Student: What is the starting design, and how does it sit on its target?

Tutor: It is an 83-residue helical minibinder against the medium/long-chain acyl-CoA thioesterase YigI. All structures and binding effects here come from computation, with no experimental measurements.

Target: MDQKTLEHLPPIHHHLGGHNIYWNDKNTELTIHYTALESFTNPRGTVEGGMICAMLDDVMGLFAFLANDSKPATTINLTMDFLRPCAVGEVLTKCRFIKQGKTVLNLESEAWQNNKMIARSTANFLVLD

Starting design: MSVEEMPPKLRKLFDLIVAARESKMRAEGKSERQIQWAKNMLTVAAALGRLLDSGVSILAEGDIGMSKEEAKAYIDEVKRDQQ

Predicted structure:
């Protein structure tokens, strides 16, 4: 994706440090890389859990649109498991369907750093007409 | 690939898909801001290789006089041209 096209993504995506967006070979899983900034950290120097949640909500929201006929969708709920501390730097996220309903999309996503899963999420999204 | 770099047939199809989505959104009373963001996101979908996957339903639902069968035939033609 060229740089000019990336500028059409919502400002929140860029604020989170989003870059490098691509599908797996089967077009069933979307990957987004994020660069977590020092400003995202808690007093212990690890990235605030809410910022990781925002990254996973972002990849799931983009996936919900791209993989569901470009229909807008909004988050109903999500559940987070924080498995390891996240350091400042590169975070890799992945998203796929658990179930693709007509009105409700059930998604799962994962966050990875240094080849270890640091968080995972399941979520429901409402398809907007 | 940016919109400016699209081959003519793909660009014509992209413009038609955008017009179809816009027509539906205006019929639903959506704001100009909402419509602009829909256009932005369709550009993203094109760049990520998902425009043609979405196109049949968008064209058929866009109140532009195109049946699902016609939309599929047109998109299949453009796909053949993009090999």
């Amino acid at each position: 994706m060229d740089q000019k096209t990336l500028e059409h993504l919502p400002p929140i995506h860029h604020h989170l440090g989003g870059h490098n967006i691509y599908w797996n070979d089967k077009n069933t899983e979307l990957t987004i890389h994020y660069t977590a900034l020092e400003s995202f950290t808690n007093p212990r120097g690890t990235v605030e859990g809410g910022m990781i949640c925002a990254m996973l909500d972002d990849v799931m929201g983009l996936f919900a649109f791209l993989a569901n006929d470009s229909k807008p969708a909004t988050t109903i709920n999500l559940t987070m498991d924080f498995l390891r501390p996240c350091a400042v730097g590169e975070v890799l996220t992945k998203c796929r369907f658990i179930k693709q309903g007509k009105t409700v999309l059930n998604l799962e996503s994962e966050a990875w750093q240094n080849n270890k899963m640091i968080a995972r999420s399941t979520a429901n999204f409402l398809v907007l007409d | 690939m940016s919109v400016e770099e699209m081959p003519p047939k793909l660009r014509k199809l992209f413009d038609l898909i955008v017009a179809a989505r816009e027509s539906k959104m205006r019929a639903e009373g959506k704001s100009e801001r909402q419509i602009q963001w829909a256009k932005n996101m369709l550009t993203v979908a094109a760049a990520l290789g998902r425009l043609l996957d979405s196109g049949v339903s968008i064209l058929a639902e866009g109140d532009i006089g195109m049946s699902k069968e016609e939309a599929k035939a047109y998109i299949d033609e453009v796909k053949r041209d993009q090999q």

The binder's second helix, from Trp37 to Leu48, lies along the target's N-terminal stretch and a hydrophobic patch including Ile21, Phe65 and Leu66. From the third helix, Arg50 rests on target Trp23 and Leu66, and Ser54 meets the target loop carrying Asp69 and Ser70. Binder Arg21 also hydrogen-bonds to that loop. Each candidate is compared with the reference, the best design so far.

Student: What does Ser2→Lys + Arg50→Ile do to the binder?

Tutor: It is predicted to destabilize the complex greatly. Lys2, in the binder's opening loop, gains a salt bridge to target Asp2. Ile50 still touches target Trp23 and Leu66, but lacks arginine's hydrogen bond to the Asn27 backbone. That loss, along with the binder's backbone bond from Leu48 to target Trp23, may outweigh the gain.

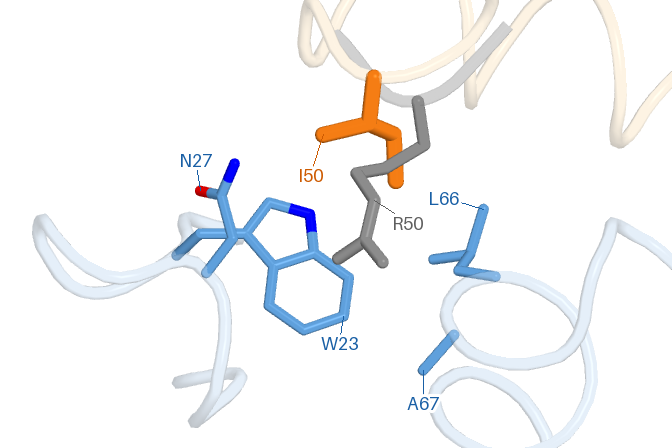
Arg50→Ile near target Trp23, Asn27 and Leu66, with the old side chain gray, the new one orange and target residues blue. Throughout, dashed lines are the polar contacts of just the one model drawn; the text goes by what most predictions agree on, which may be fewer bonds.

Student: And Ala47→Gln + Ser54→Ala?

Tutor: This pair is predicted to boost binding and becomes the reference. Gln47, on the second helix, trades alanine's contacts with target Met1 and Thr5 for a hydrogen bond to the Thr5 backbone and packing against Leu6. Ala54 gives up serine's bonds to target Ser70 but stays against Asp69. Either replacement could be responsible.

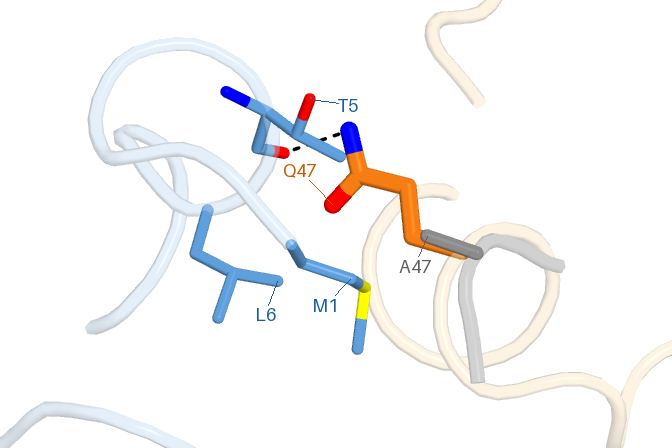
Ala47→Gln beside target Met1, Thr5 and Leu6.

Student: How about Gln47→Glu + Leu48→Met + Asp53→Lys?

Tutor: Together they are predicted to stabilize the complex, so all three carry into the new reference. Flexible Met48 keeps leucine's contacts and adds packing on target Tyr22 and Trp23. Glu47 loses glutamine's contacts and only grazes target Lys4. Lys53, on the third helix, replaces a negative charge at the edge of target Asp69. Fuller packing and friendlier charges are both plausible causes.

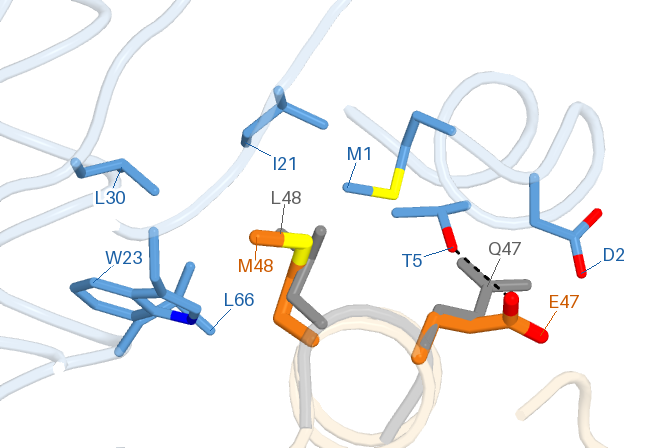
Leu48→Met and Gln47→Glu with target Met1, Thr5, Ile21, Trp23 and Leu66.

Student: What happens with Glu4→Trp + Ile58→Gln?

Tutor: Binding is predicted to diminish sharply. Binder position 4 has no lasting target contact before or after. Gln58, on the third helix, turns a glancing contact into hydrogen bonds with the backbone of target Asp69 and Ser70. The contacts leave this drop unexplained.

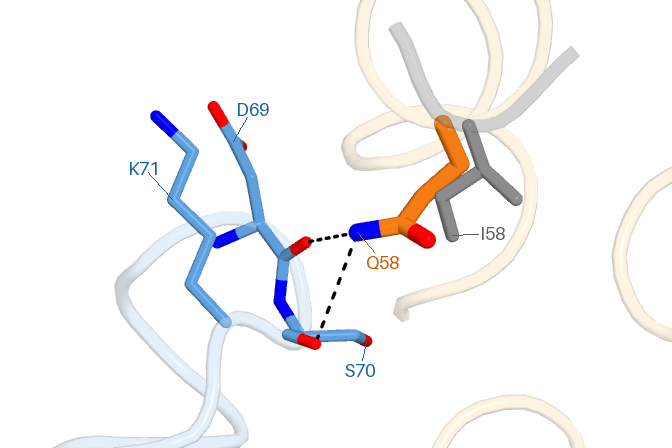
Ile58→Gln beside target Asp69, Ser70 and Lys71.

Student: What about Met41→Val + Glu61→Asn?

Tutor: The candidate is predicted to destabilize the complex severely, and it cannot be placed reliably on the target. Met41 lies against target Pro10 and Phe65 in the reference, while Glu61 stays clear of the interface. Short, branched valine may fail to span that gap, though this is uncertain.

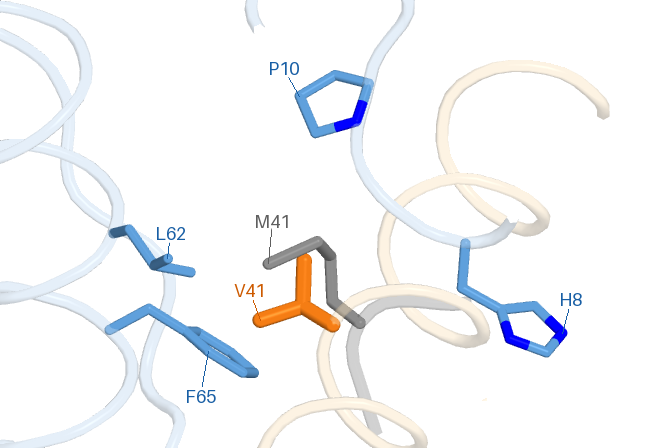
Met41→Val near target Pro10, Leu62 and Phe65.

Student: And Glu4→Gly + Arg21→Leu + Ala45→Ile?

Tutor: These are predicted to diminish binding drastically, with no trustworthy bound arrangement. Leucine's side chain cannot supply the hydrogen bond from Arg21, on the first helix, to the target Ser70 backbone. Ala45 just brushes target Phe65, Leu66 and Ser70, where isoleucine might crowd. Position 4 has no contact to lose.

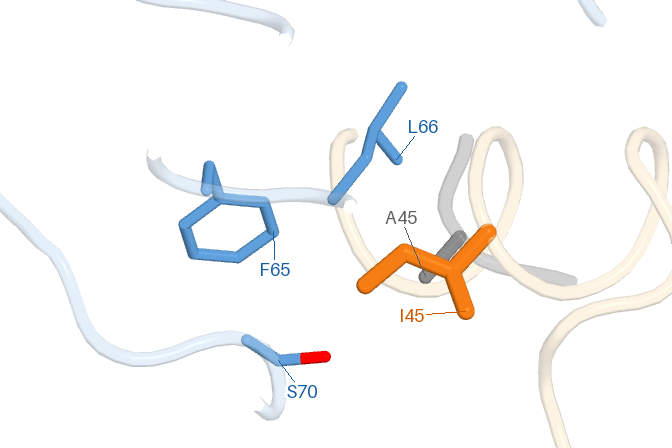
Ala45→Ile facing target Phe65, Leu66 and Ser70.

Student: How does Glu4→Leu + Leu42→Tyr + Ala45→Leu fare?

Tutor: It is predicted to destabilize the complex strongly. Leu4 stays away, while Tyr42 now presses on target Ser70 and Leu45 on Phe65, Leu66 and Ser70, all previously light touches. But binder Arg21, Trp37 and Arg50 each lose a contact, suggesting that added bulk on the second helix shifts the fit.

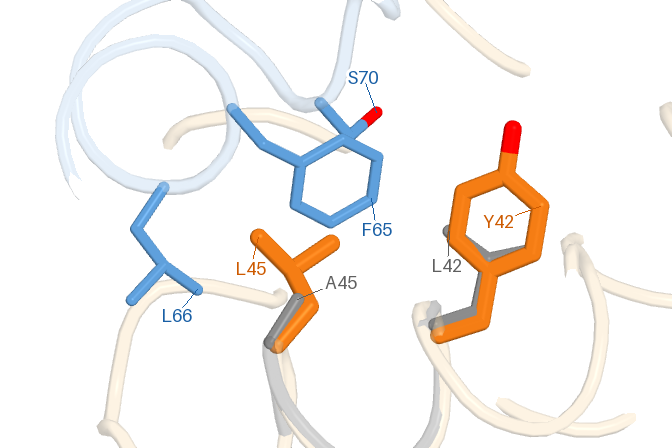
Ala45→Leu and Leu42→Tyr beside target Phe65, Leu66 and Ser70.

Student: What of Trp37→His + Glu47→Ser?

Tutor: That is predicted to diminish binding. Tryptophan's broad ring covers target Leu9, Pro10 and Pro11, whereas the smaller histidine hardly reaches Pro10. Ser47 picks up target Thr5, apparently too little to compensate.

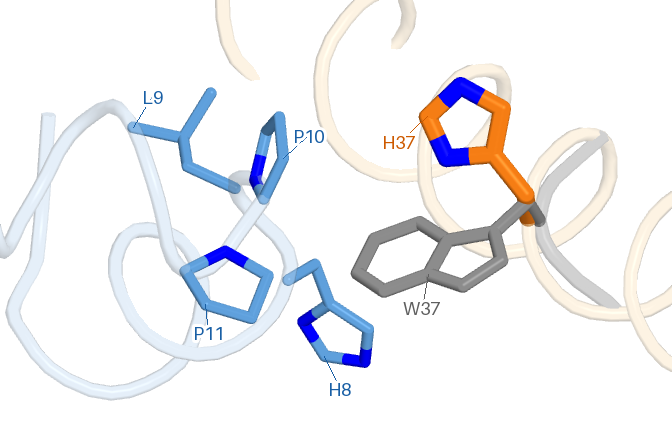
Trp37→His near target Leu9, Pro10 and Pro11.

Student: And Glu47→Asp + Lys53→Glu?

Tutor: Predicted binding is essentially unchanged, and the reference stays. Asp47 gains packing on target Met1 and Thr5, plus hydrogen bonds to Thr5 and the Asp2 backbone. Glu53, however, puts a negative charge close to target Asp69. The effects may cancel.

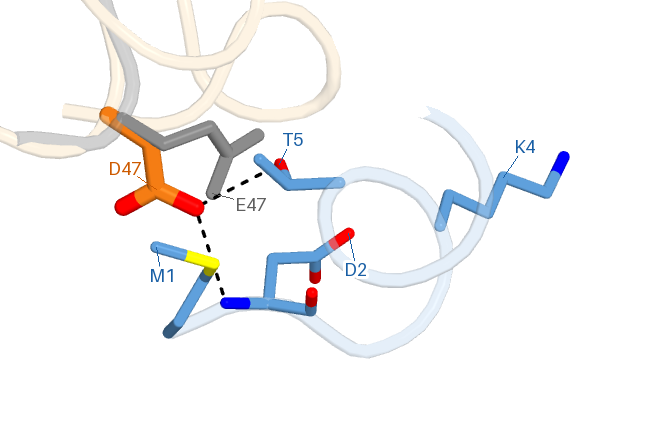
Glu47→Asp among target Met1, Asp2, Lys4 and Thr5.

Student: What does Trp37→Met + Glu47→Tyr + Ala54→Asn give?

Tutor: The trio is predicted to destabilize the complex markedly. Met37 retains only target Pro10 from tryptophan's footprint. Tyr47 settles on target Lys4 and Thr5, and Asn54 adds a hydrogen bond to Ser70. Those additions seem unable to replace the ring, and may bring crowding of their own.

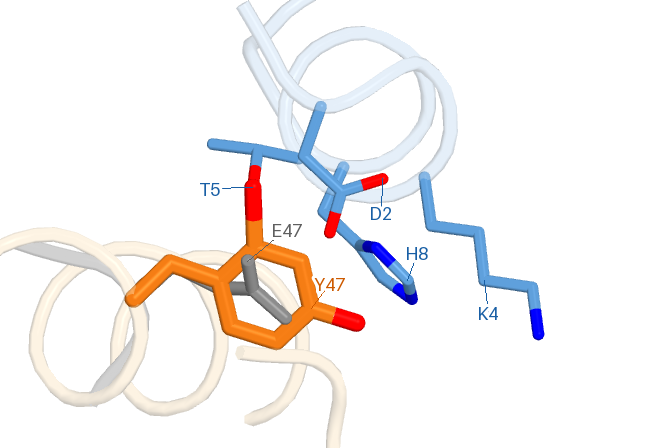
Glu47→Tyr beside target Lys4, Thr5 and His8.

Student: How about Arg50→Tyr + Ala54→Glu?

Tutor: Binding is predicted to diminish greatly. Both positions lose their hold, including arginine's hydrogen bonds to the backbone of target Asn27 and Leu66. Binder Met48 also slips off target Tyr22 and Trp23. Rigid tyrosine may fit poorly, and target Asp69 could repel glutamate.

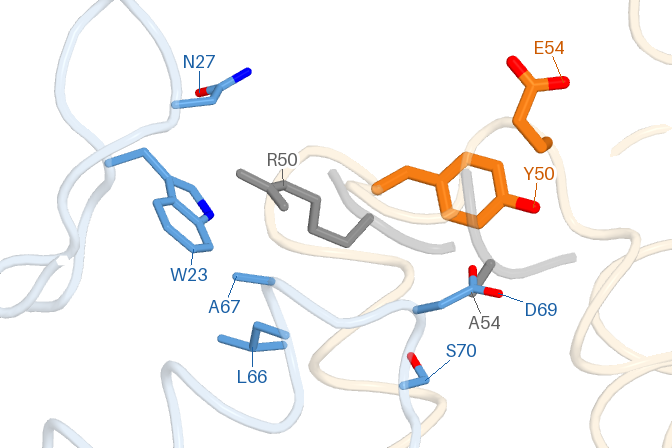
Arg50→Tyr and Ala54→Glu with target Trp23, Asn27, Leu66 and Asp69.

Student: And Ala45→Asp + Ala54→Val?

Tutor: They are predicted to destabilize the complex substantially. Asp45 brings a charge to the fringe of target Trp23 and Leu66, a largely nonpolar setting, and Val54 loses alanine's contact with Asp69. Binder Met48 sheds its backbone bond to target Trp23 and some packing, so the disturbance seems to spread.

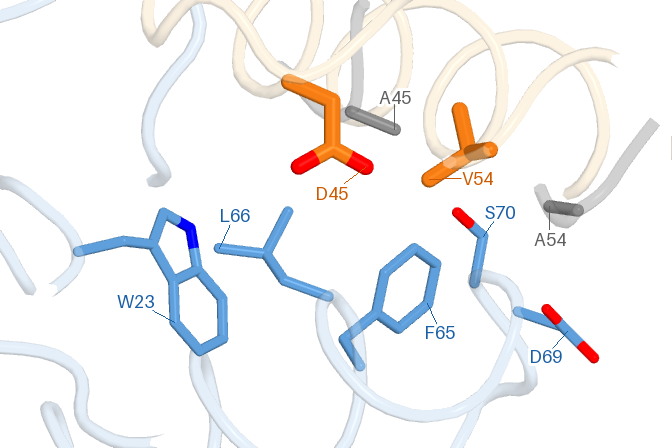
Ala45→Asp and Ala54→Val near target Phe65, Leu66 and Asp69.

Student: What about Leu42→Glu + Arg50→Leu + Ala54→Val?

Tutor: This combination is predicted to diminish binding steeply. Glu42 remains peripheral, and here Val54 keeps its contact with target Asp69. Leu50 holds target Leu66 but loses Trp23 and both backbone bonds, hinting that hydrophobic bulk cannot stand in for arginine.

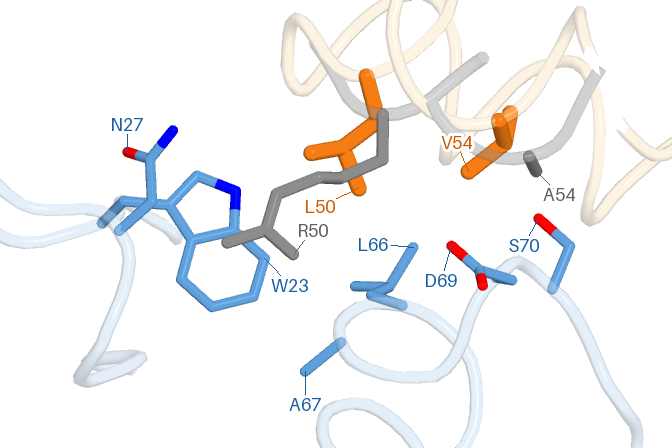
Arg50→Leu and Ala54→Val with target Trp23, Asn27, Leu66 and Asp69.

Student: And Glu4→Ala + Ala45→Gly + Arg50→Ser?

Tutor: These are predicted to destabilize the complex. Ala4 stays off the target, and Gly45 merely skims target Leu66 and may loosen its own helix. Ser50 is too short to reproduce arginine's packing and backbone bonds, a likely contributor.

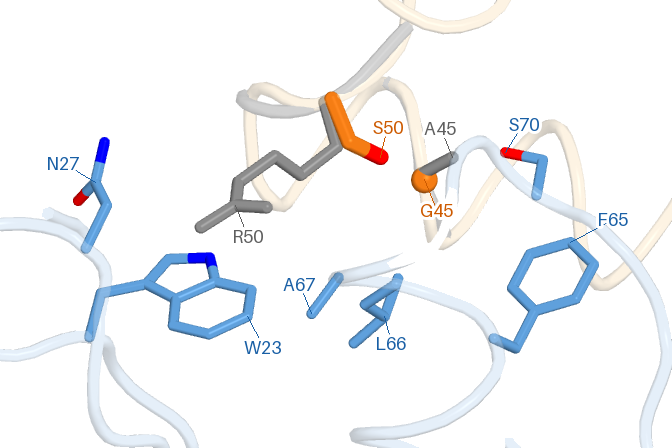
Arg50→Ser and Ala45→Gly near target Trp23, Phe65 and Leu66.

Student: What happens with Met41→Phe + Glu47→Ser?

Tutor: The pair is predicted to diminish binding. Phe41 keeps methionine's contacts with target Pro10 and Phe65 and adds Leu62, while Ser47 exchanges a light touch on target Lys4 for packing on Thr5. Nothing in these contacts accounts for the decline.

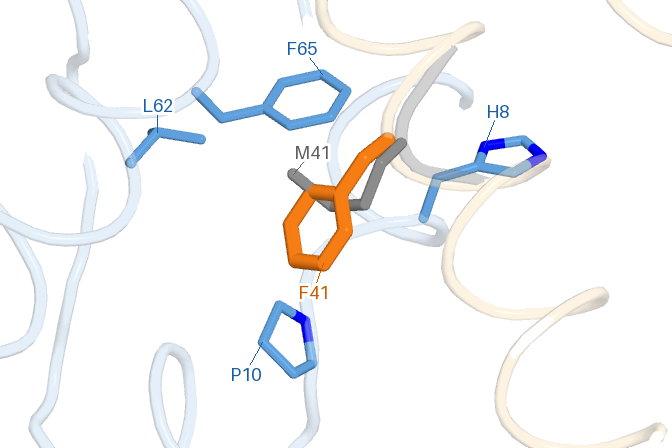
Met41→Phe among target Pro10, Leu62 and Phe65.

Student: How does Val44→Met + Ala54→Asn do?

Tutor: It is predicted to destabilize the complex considerably. Val44, midway along the second helix, sits on target His8 and Leu9. Methionine gives up His8 and reaches Leu66, while binder Trp37 loses target Leu9. Asn54 bonds to target Ser70, but either larger side chain may disturb a close fit.

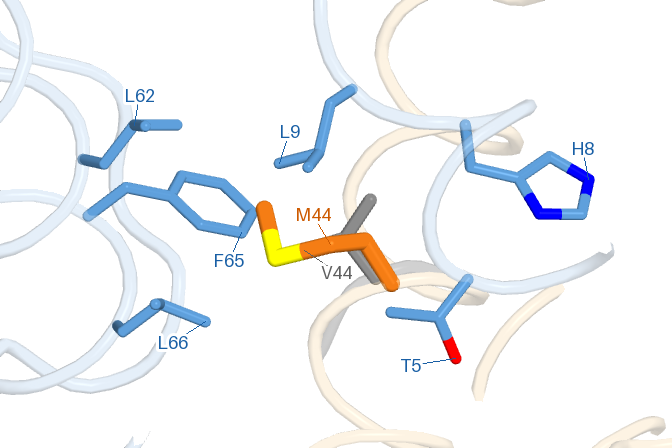
Val44→Met near target His8, Leu9 and Leu66.

Student: And Leu13→Ala + Trp37→Ser + Met48→Leu?

Tutor: Binding is predicted to diminish. Position 13, on the first helix, is off the interface either way. Ser37 abandons target Leu9, Pro10 and Pro11. Leu48 keeps its backbone bond and gains target Leu6, but no longer nestles against Met1, Tyr22 or Trp23. Both packing losses could matter.

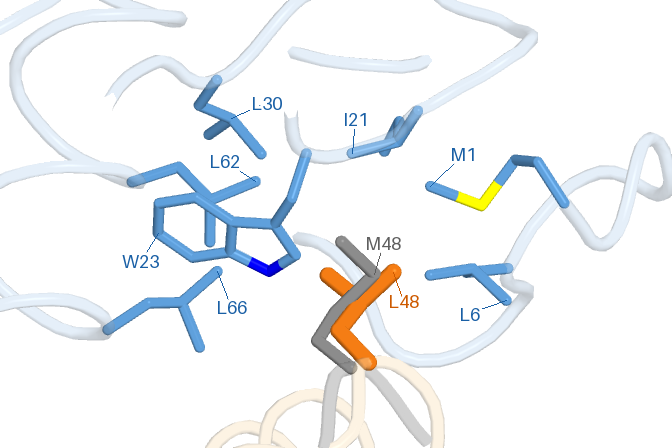
Met48→Leu among target Met1, Leu6, Ile21, Trp23 and Leu66.

Student: What about Lys24→Arg + Met48→Lys?

Tutor: This is predicted to destabilize the complex severely, leaving no dependable bound structure. Lys24, on the first helix, scarcely meets target Asp129, and arginine preserves its charge. The likelier cause is lysine bringing a charge into the hydrophobic pocket that Met48 fills.

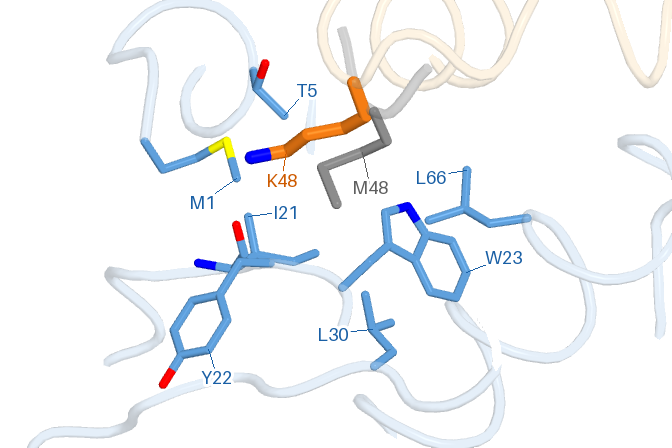
Met48→Lys laid onto the reference pose, with target Ile21, Tyr22, Trp23 and Leu66.

Student: And Arg50→Val + Ala54→Tyr?

Tutor: They are predicted to diminish binding heavily. Val50 stays against target Trp23 and Leu66 but makes neither backbone bond. Tyr54 adds packing and a backbone bond at target Ala67, which apparently cannot make up the difference.

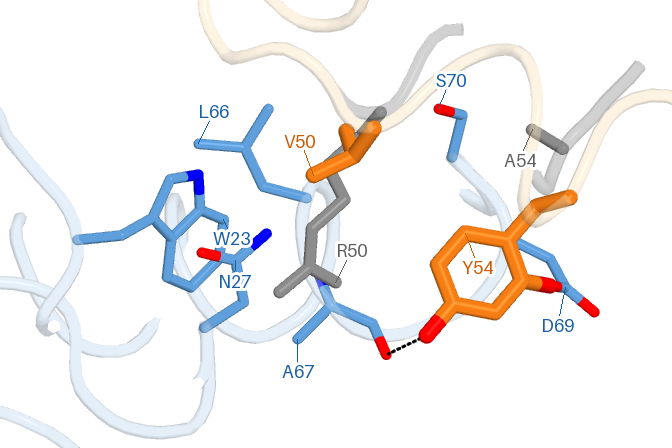
Arg50→Val and Ala54→Tyr with target Trp23, Leu66, Ala67 and Asp69.

Student: Which design is best overall?

Tutor: The one carrying Ala47→Glu + Leu48→Met + Asp53→Lys + Ser54→Ala relative to the start. It is predicted to boost binding greatly over the starting design, and its interface is modelled with confidence.

Final design: MSVEEMPPKLRKLFDLIVAARESKMRAEGKSERQIQWAKNMLTVAAEMGRLLKAGVSILAEGDIGMSKEEAKAYIDEVKRDQQ

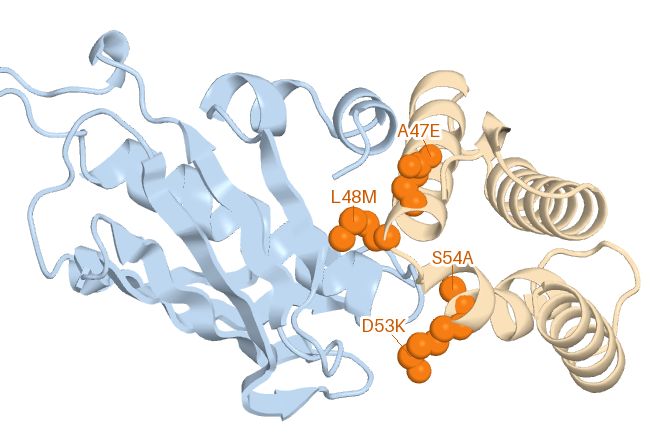
The whole final complex, with the target pale blue, the binder pale orange and side chains that differ from the start as orange spheres.

Student: So what does this target want from a binder?

Tutor: The predictions favor a hydrophobic face on the second helix: a broad ring at 37 over target Leu9 to Pro11, methionine at 41 against Phe65, compact valine at 44 by His8, and methionine at 48 among Ile21, Tyr22, Trp23 and Leu66. Binder Asn40 and Thr43 also rest on target His8. Arginine is favored at 50, where it combines packing with backbone hydrogen bonds, and binder Arg21 adds another such bond. Alanine suits 45 and 54, position 47 seems to accept either acidic residue, and lysine is a reasonable choice at 53, near target Asp69.

They disfavor shrinking Trp37, replacing Arg50, enlarging 45 or 54, and putting charge into the hydrophobic patch. Because replacements always come in groups, each preference is an inference, and extra contacts alone often fail to improve predicted binding.